The most distinctive residue of this site is a glutamate on a loop just past a helix, which the starting nanobody reaches with both a lysine and a leucine. The target is Immunity protein 50 from Flavobacterium terrigena, possibly a single domain of it.

Target sequence: MLAPKNIGNSFYMIEEILNRYESFSDSLISKICYERSNQNDGKIEVFIRCMNAYNDYQFESIKLVLTDVIEFRLIENNPFSALVVNSALLIKQDDFIIIDFFPDIFNEGLKLNSESDFMIRAKGINYQVLK

Starting nanobody: QVQLQESGGGLVQAGGSLRLSCAASGRTRGIKEVGWFRQAPGKEREFVATIYLRAGTAYYTDSVKGRFTISRDNAKNTVYLQMNSLKPDDTAVYYCAARDNLAYSQWTPETFDYWGQGTQVTVSS

Predicted complex (target, then binder):
């Protein structure tokens, strides 16, 4: 995948998340919540412990919120350990945002992994710092 | 303002080893990623390896995987490339490069902001 397209506020949020949390390098996903009702499209909340580059690289817990979820893939491959993220791919394509927590490494870059254990396609993303 | 200085290049026989160093100076606090590129005569500058400075996560191009190891010493603001089992095809000028933005998913020269001057590595048969 080439560099993300710059599409207004969505690209700014993606860049903010990636640079603040170091592309989720050395991060740990502890909880995933999926919610869908008659009144909204799907929402996924990802609870993740990650380093904050803007707070002296201290680890903190955050909640990533993916809204208007179009599709997602979640496979539990190792029931004896938490989901460890080495580097996430977070991009915007057309009107959608894609986050792949287990992207392929292909030649000179990160690429979407069709067999990813955890990926989400959605229309929006934001985050909240947890206590 | 970041300045990068490579060292450790030289002439070595096939099968040998070299260790390249990239020392960073200036306003280095914002640097997030340091990588190595190489350019053989008549060829395009190509990605070799990269490391995320804080997490230590490293990635390699396929042709060096298992032979080269990138590492960092953050206290010295230095990144190393240990090159083992060198082949004549590894002959190139090796460049250290750095960037302060992780929004790019590709490791191409255009996505790196700071560059060293290069150090020659020559592998004889």
């Amino acid at each position: 995948m080439l560099a993300p397209k710059n599409i207004g506020n969505s690209f700014y949020m993606i860049e903010e998340i990636l640079n603040r949390y170091e592309s989720f390098s050395d991060s740990l996903i502890s909880k995933i919540c999926y919610e869908r009702s008659n009144q909204n499209d799907g929402k996924i909340e990802v609870f993740i412990r990650c380093m904050n580059a803007y707070n002296d690289y201290q680890f903190e817990s955050i909640k990533l919120v993916l809204t208007d979820v179009i599709e997602f893939r979640l496979i539990e491959n190792n029931p004896f350990s938490a989901l460890v993220v080495n580097s996430a791919l977070l991009i915007k394509q057309d009107d959608f945002i894609i986050i792949d927590f287990f992207p392929d490494i292909f030649n000179e870059g990160l690429k979407l992994n069709s067999e990813s254990d955890f990926m989400i396609r959605a229309k929006g993303i934001n985050y909240q710092v947890l206590k | 303002q970041v300045q990068l200085q490579e060292s450790g290049g030289g002439l070595v026989q096939a099968g040998g080893s070299l260790r390249l160093s990239c020392a960073a100076s200036g306003r280095t606090r914002g640097i997030k990623e340091v990588g190595w590129f190489r350019q053989a005569p008549g060829k395009e500058r190509e990605f070799v390896a990269t490391i995320y400075l804080r997490a230590g996560t490293a990635y390699y191009t396929d042709s060096v995987k298992g032979r080269f190891t990138i590492s960092r010493d953050n206290a010295k603001n230095t990144v190393y490339l240990q090159m083992n089992s060198l082949k004549p095809d590894d002959t190139a000028v090796y460049y250290c490069a750095a960037r302060d933005n992780l929004a790019y998913s590709q490791w191409t020269p255009e996505t790196f902001d700071y560059w060293g001057q290069g150090t020659q590595v020559t592998v004889s048969s």

All structures here are computed, and the effect of each replacement is inferred from the modelled interface, not measured. Numbering is sequential along each chain, not by an antibody scheme.

That glutamate is target E22, held by binder K32 and L102. The binder's CDR3 runs from target E15 and N19 on the helix to the loop at target I105 to L110, while CDR2 lies against target S25, Y57, N86 and S87. The starting design is the first lead.

## Design 1: three CDR3 positions

D100E+S105V+W107F is predicted to be damaging. In the lead, binder S105 and W107 form main-chain hydrogen bonds to target L110 and E108, the tryptophan rests against that loop, and D100 only grazes target N19. The variant cannot be placed reliably, and no single replacement can be blamed.

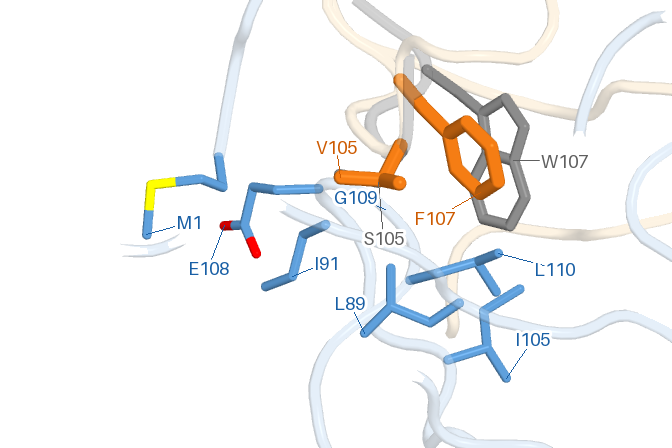
W107F and S105V beside target M1, L89 and the I105 to L110 loop, with old side chains gray, new ones orange and target residues blue. In every panel, a dashed line is a polar contact in that particular model; the text goes by what most predictions agree on, which may be fewer bonds.

## Design 2: position 55

With A55I, the modelled interaction gets weaker. The alanine touches target S25, and the isoleucine also reaches target E22, D26, M51 and Y57. However, binder R29 loses its salt bridge to target D56, and the hydrogen bond to target S87 passes from binder Y52 to Y59. The added bulk may unsettle its neighbours.

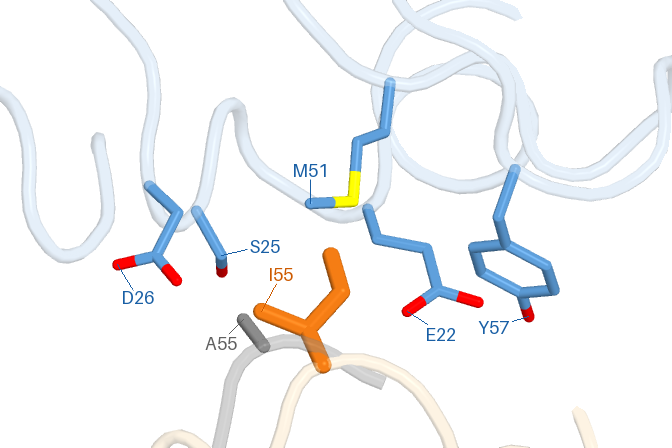
A55I with target E22, S25, M51 and Y57.

## Design 3: position 57

T57F brings a large predicted loss. Binder T57 lies against target N86, and with phenylalanine there is no dependable model of the complex. A large ring may not fit this polar spot.

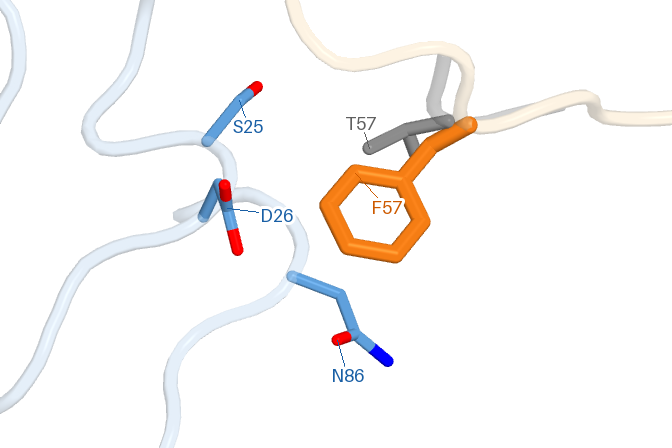
T57F with target S25, D26 and N86.

## Design 4: position 105

S105L scores below the current lead. The leucine keeps the main-chain bond to target L110 and trades serine's hydrogen bond to the target M1 backbone for contact with target L89 and I91. Elsewhere the binder R29 salt bridge goes, along with packing by K32 and Y52, suggesting that the leucine shifts the nanobody.

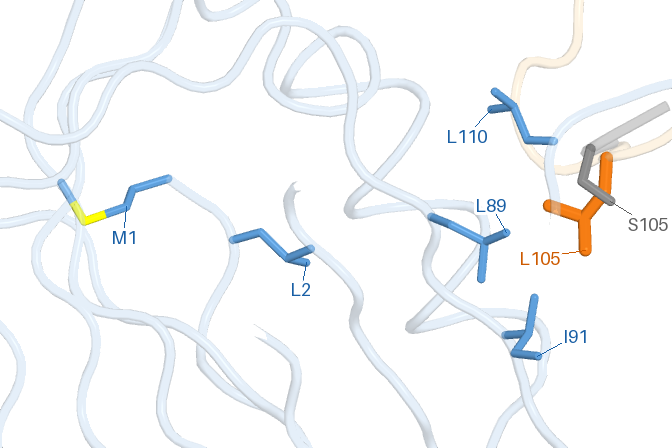
S105L with target M1, L89, I91 and L110.

## Design 5: two CDR2 positions

Y52T+R54V is predicted to be severely damaging and yields no reliable complex. In the lead, binder Y52 touches target S25 and hydrogen-bonds to target S87, while R54 lies against target Y57. Short, branched side chains probably cannot span these distances, though the two effects cannot be separated.

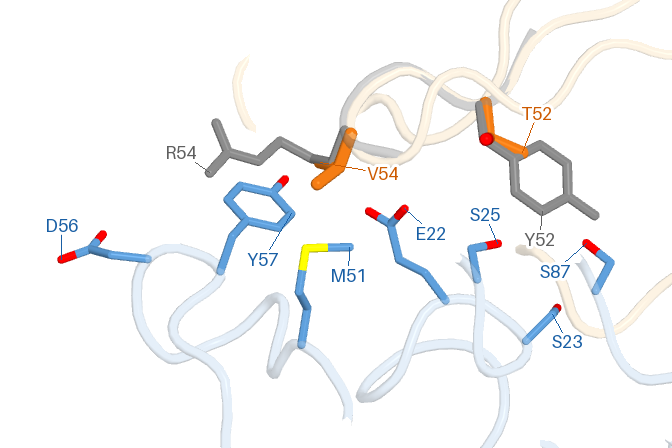
R54V and Y52T with target S25, Y57 and S87.

## Design 6: position 57

T57V gives a predicted loss. Valine matches threonine's shape and still touches target N86, so the contacts offer no explanation. Both replacements at binder position 57 remove a hydroxyl, which may suit these polar surroundings.

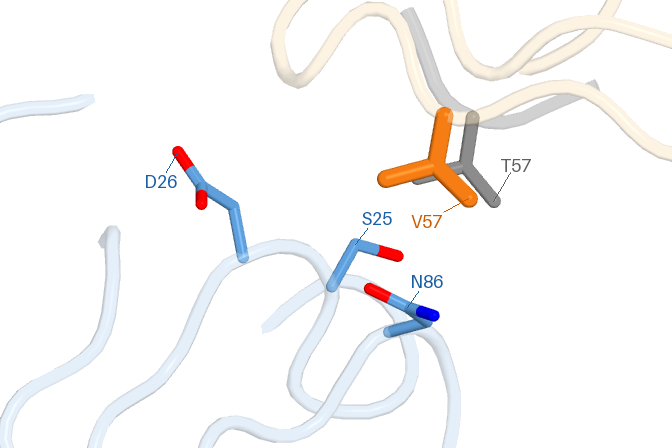
T57V with target S25, D26 and N86.

## Design 7: position 52

Y52R is predicted to be advantageous and becomes the current lead. Arginine keeps the hydrogen bond to target S87 but gives up tyrosine's packing against target S25. Binder D62 gains contact with target N107, while A55 and Y59 lose some packing. A long, positive side chain plausibly suits the vicinity of target E22, although no salt bridge between them appears here.

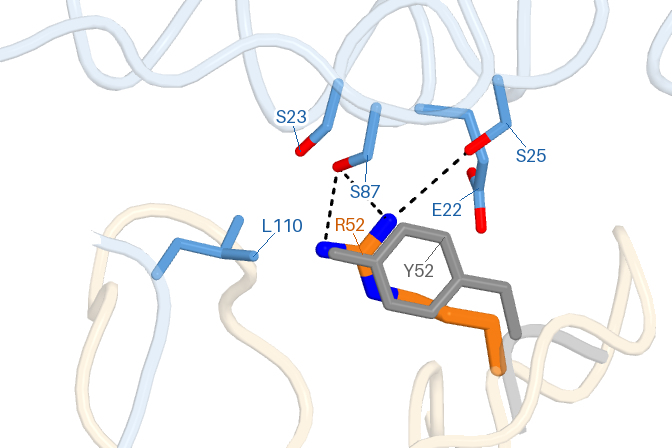
Y52R with target E22, S25 and S87.

## Design 8: position 105

On the R52 lead, S105L makes the modelled interaction weaker. The leucine again reaches target L89 and I91 and keeps the bond to target L110, and binder K32 again loses its packing against target N19. This lead's serine has no bond to target M1, so losing that bond cannot explain both results.

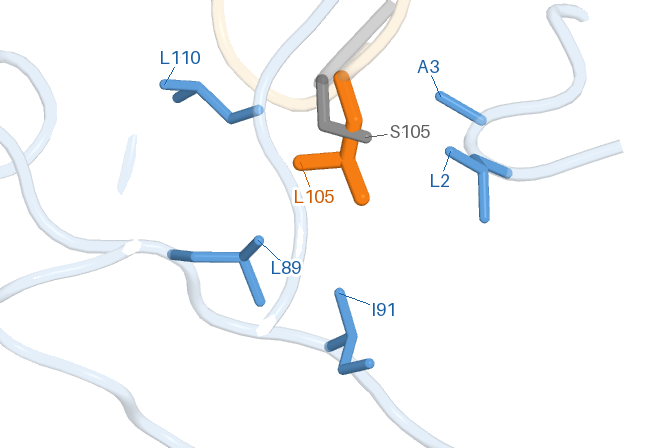
S105L with target L89, I91 and L110.

## Design 9: three CDR3 positions

N101S+A103Y+Q106R scores above the current lead, and all three replacements are carried forward. Binder S101 preserves asparagine's hydrogen bonds to target E15 and N19. Y103 extends alanine's contact with target E15 to I14, and R106, like the glutamine, only brushes the target loop. An aromatic ring covering more of the helix is a plausible cause, but it is not tested alone.

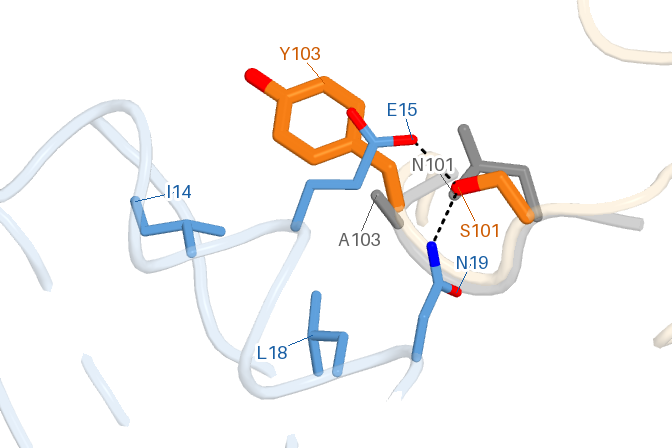
A103Y and N101S with target I14, E15, L18 and N19.

## Design 10: CDR2 and CDR3

A large predicted loss follows R52N+Y103N+S105Y, and the complex can no longer be modelled with confidence. The replacements shorten the binder side chain that reaches target S87, remove the ring from target I14 and E15, and add bulk beside the main-chain bond to target L110. Any of these could contribute.

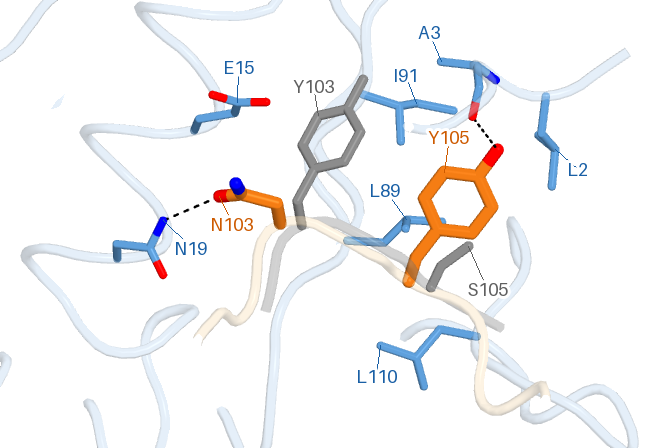
S105Y and Y103N with target E15, L89, I91 and L110.

## Design 11: positions 105 to 107

S105V+R106E+W107F is predicted to be damaging. Both main-chain bonds to the target loop survive, binder V105 adds contact with target L89, F107 covers target E108 and G109 as tryptophan does, and R54 gains contact with target E22. The contacts do not explain the loss. The smaller ring may matter, as may the negative charge of binder E106 near target E108.

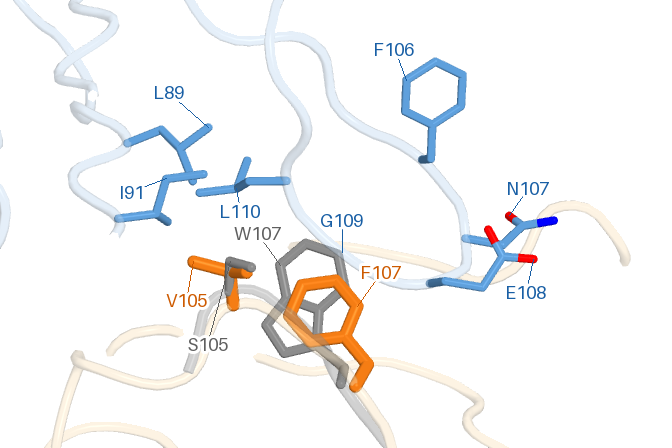
W107F and S105V with target L89, E108, G109 and L110.

## Design 12: position 105

S105P is predicted to be tolerated, scoring about level with the current lead, which keeps its serine. Proline touches target L89 and I91 and retains the main-chain bond to target L110, presumably through its carbonyl. Leucine reaches the same residues at a predicted cost, so compactness may matter more here than hydrophobic contact.

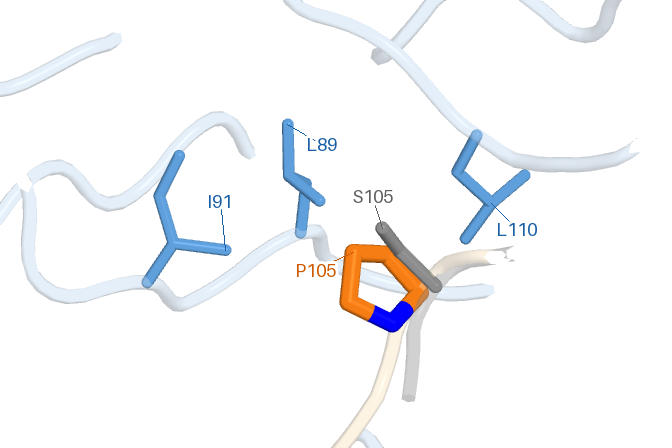
S105P with target L89, I91 and L110.

## Design 13: positions 100 and 106

D100L+R106S leaves the modelled interaction essentially unchanged and is not kept. Binder L100 grazes target N19, where the aspartate has no steady contact, and S106 stays as marginal to target E108 and G109 as the arginine. Binder D62 gains a hydrogen bond to target N107. Neither replaced side chain seems to contribute much.

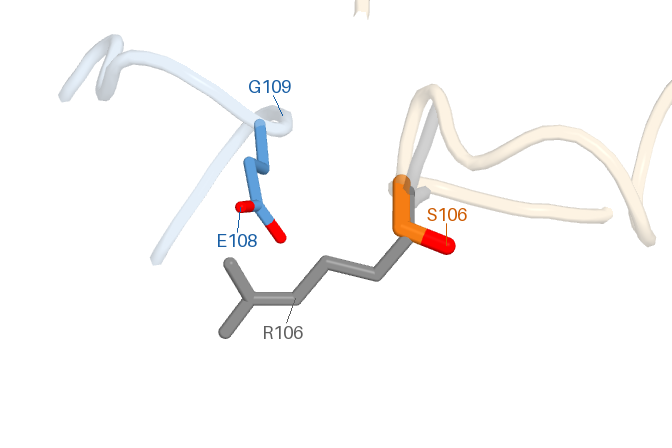
R106S with target E108 and G109.

## Design 14: position 55

A55I on the current lead is a predicted gain and is carried forward. The alanine only grazes target S25, whereas isoleucine meets target E22, M51 and Y57. Binder R52 leaves target S87 for E22, forming a salt bridge and a hydrogen bond to its backbone.

The same replacement is a predicted loss in design 2. The likely difference is that arginine at binder position 52 can turn to E22 as a charged partner, which tyrosine cannot, though CDR3 also differs between the two.

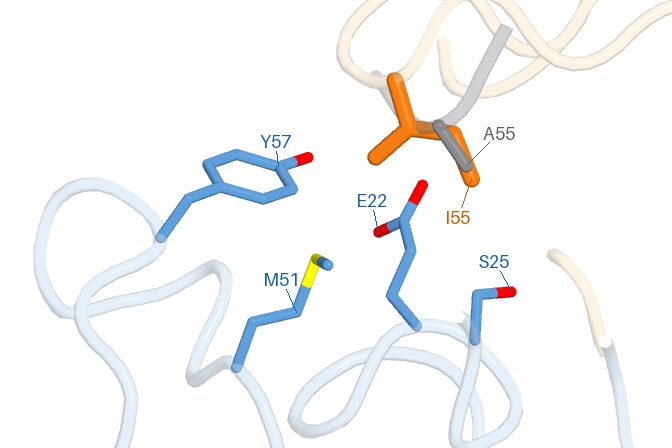
A55I with target E22, S25, M51 and Y57.

## Design 15: CDR2 and CDR3

With R52I+S101T+L102E, the modelled interaction gets far weaker, and no trustworthy arrangement emerges. Isoleucine cannot supply binder R52's salt bridge to target E22, and glutamate puts a like charge where L102 lies against that residue. Threonine adds a methyl where binder S101 bonds to target E15 and N19. The charge changes look most suspect, but none is isolated.

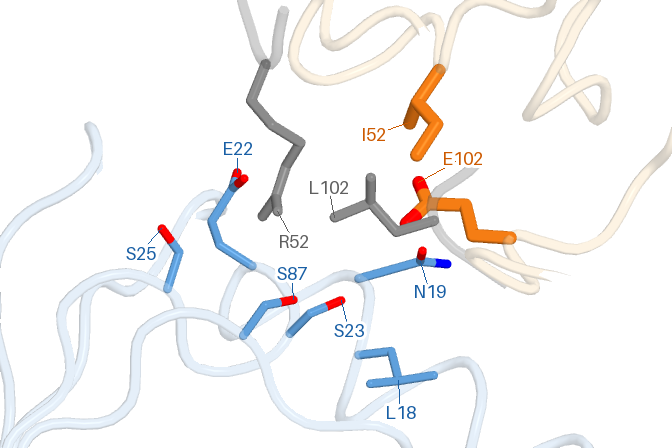
L102E and R52I with target N19, E22 and S25.

## Design 16: position 102

L102P scores far below the current lead, with no reliable placement on the target. Binder L102 contacts target E22 through its side chain and hydrogen-bonds to target N19 through its backbone. Proline is shorter, lacks an amide hydrogen and restricts the loop, so it could disrupt both interactions.

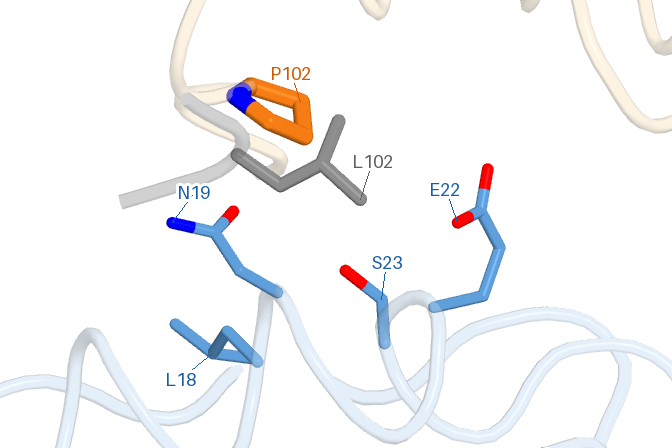
L102P laid onto the earlier design's pose, with target L18, N19 and E22.

## Design 17: position 106

R106P is predicted to be strongly damaging. Arginine and proline both only skim the target loop, but neighbouring binder S105 loses its main-chain pairing with target L110 and bonds to that backbone through its side chain instead. Since glutamine, arginine and serine all appear workable at position 106, proline probably acts by distorting the backbone.

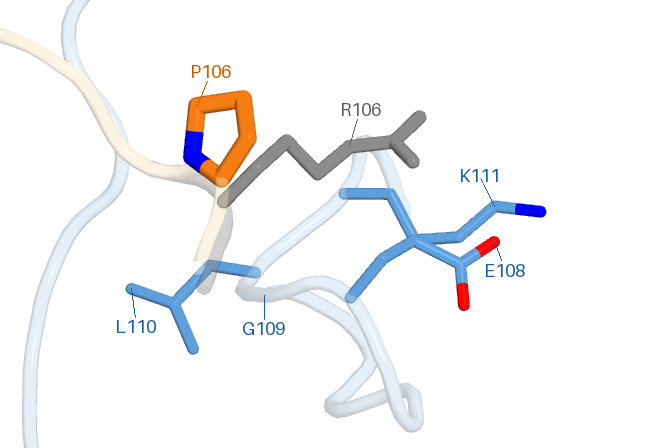
R106P with target E108, G109, L110 and K111.

## Design 18: positions 53 and 106

L53W+R106Q makes the modelled interaction stronger, and both replacements are kept. Binder position 53 has no steady target contact before or after, and the restored Q106 only brushes target E108 and G109. The new contacts arise elsewhere: binder Y103 meets target K5, and binder Y104 and E110 meet target L2. The effect seems indirect and cannot be assigned to either replacement.

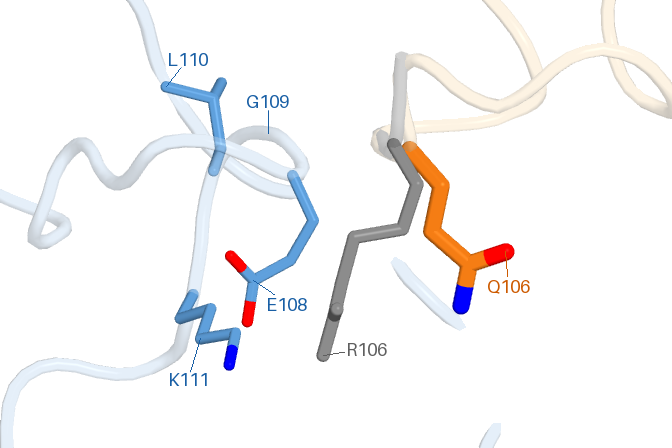
R106Q with target E108, G109, L110 and K111.

## The resulting nanobody

Design 18 is the best overall, scoring far above the start with a confidently predicted interface. Its net replacements are Y52R+L53W+A55I+N101S+A103Y.

Final sequence: QVQLQESGGGLVQAGGSLRLSCAASGRTRGIKEVGWFRQAPGKEREFVATIRWRIGTAYYTDSVKGRFTISRDNAKNTVYLQMNSLKPDDTAVYYCAARDSLYYSQWTPETFDYWGQGTQVTVSS

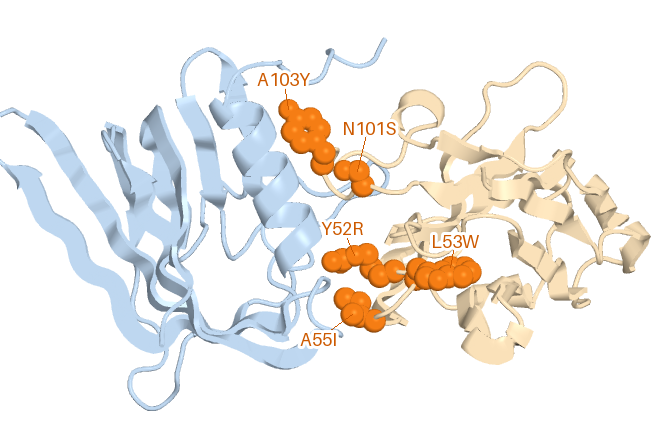
The final complex, with the target pale blue, the binder pale orange and side chains that differ from the start as orange spheres.

## What the target wants

The predictions favor surrounding target E22 with positive charge from binder K32 and R52 and nonpolar packing from L102 and I55. The isoleucine also covers target M51 and Y57, but is favored only in a background containing R52. Binder R54 pairs with target D56 alongside it.

Along the helix, the favored designs have a small polar side chain at binder position 101 for target E15 and N19, and tyrosine at 103 over target K5, F11, I14 and E15. Binder Y104 extends the interface to target L2, A3 and K5. At the target loop, they keep main-chain bonds from binder positions 105 and 107 to target L110 and E108, with serine or proline at 105 and tryptophan at 107.

The predictions argue against proline at binder positions 102 and 106, leucine at 105, and valine or phenylalanine in place of T57. Short side chains at 52, glutamate at 102 and phenylalanine at 107 also look unfavorable, though they appear only in combination with other replacements.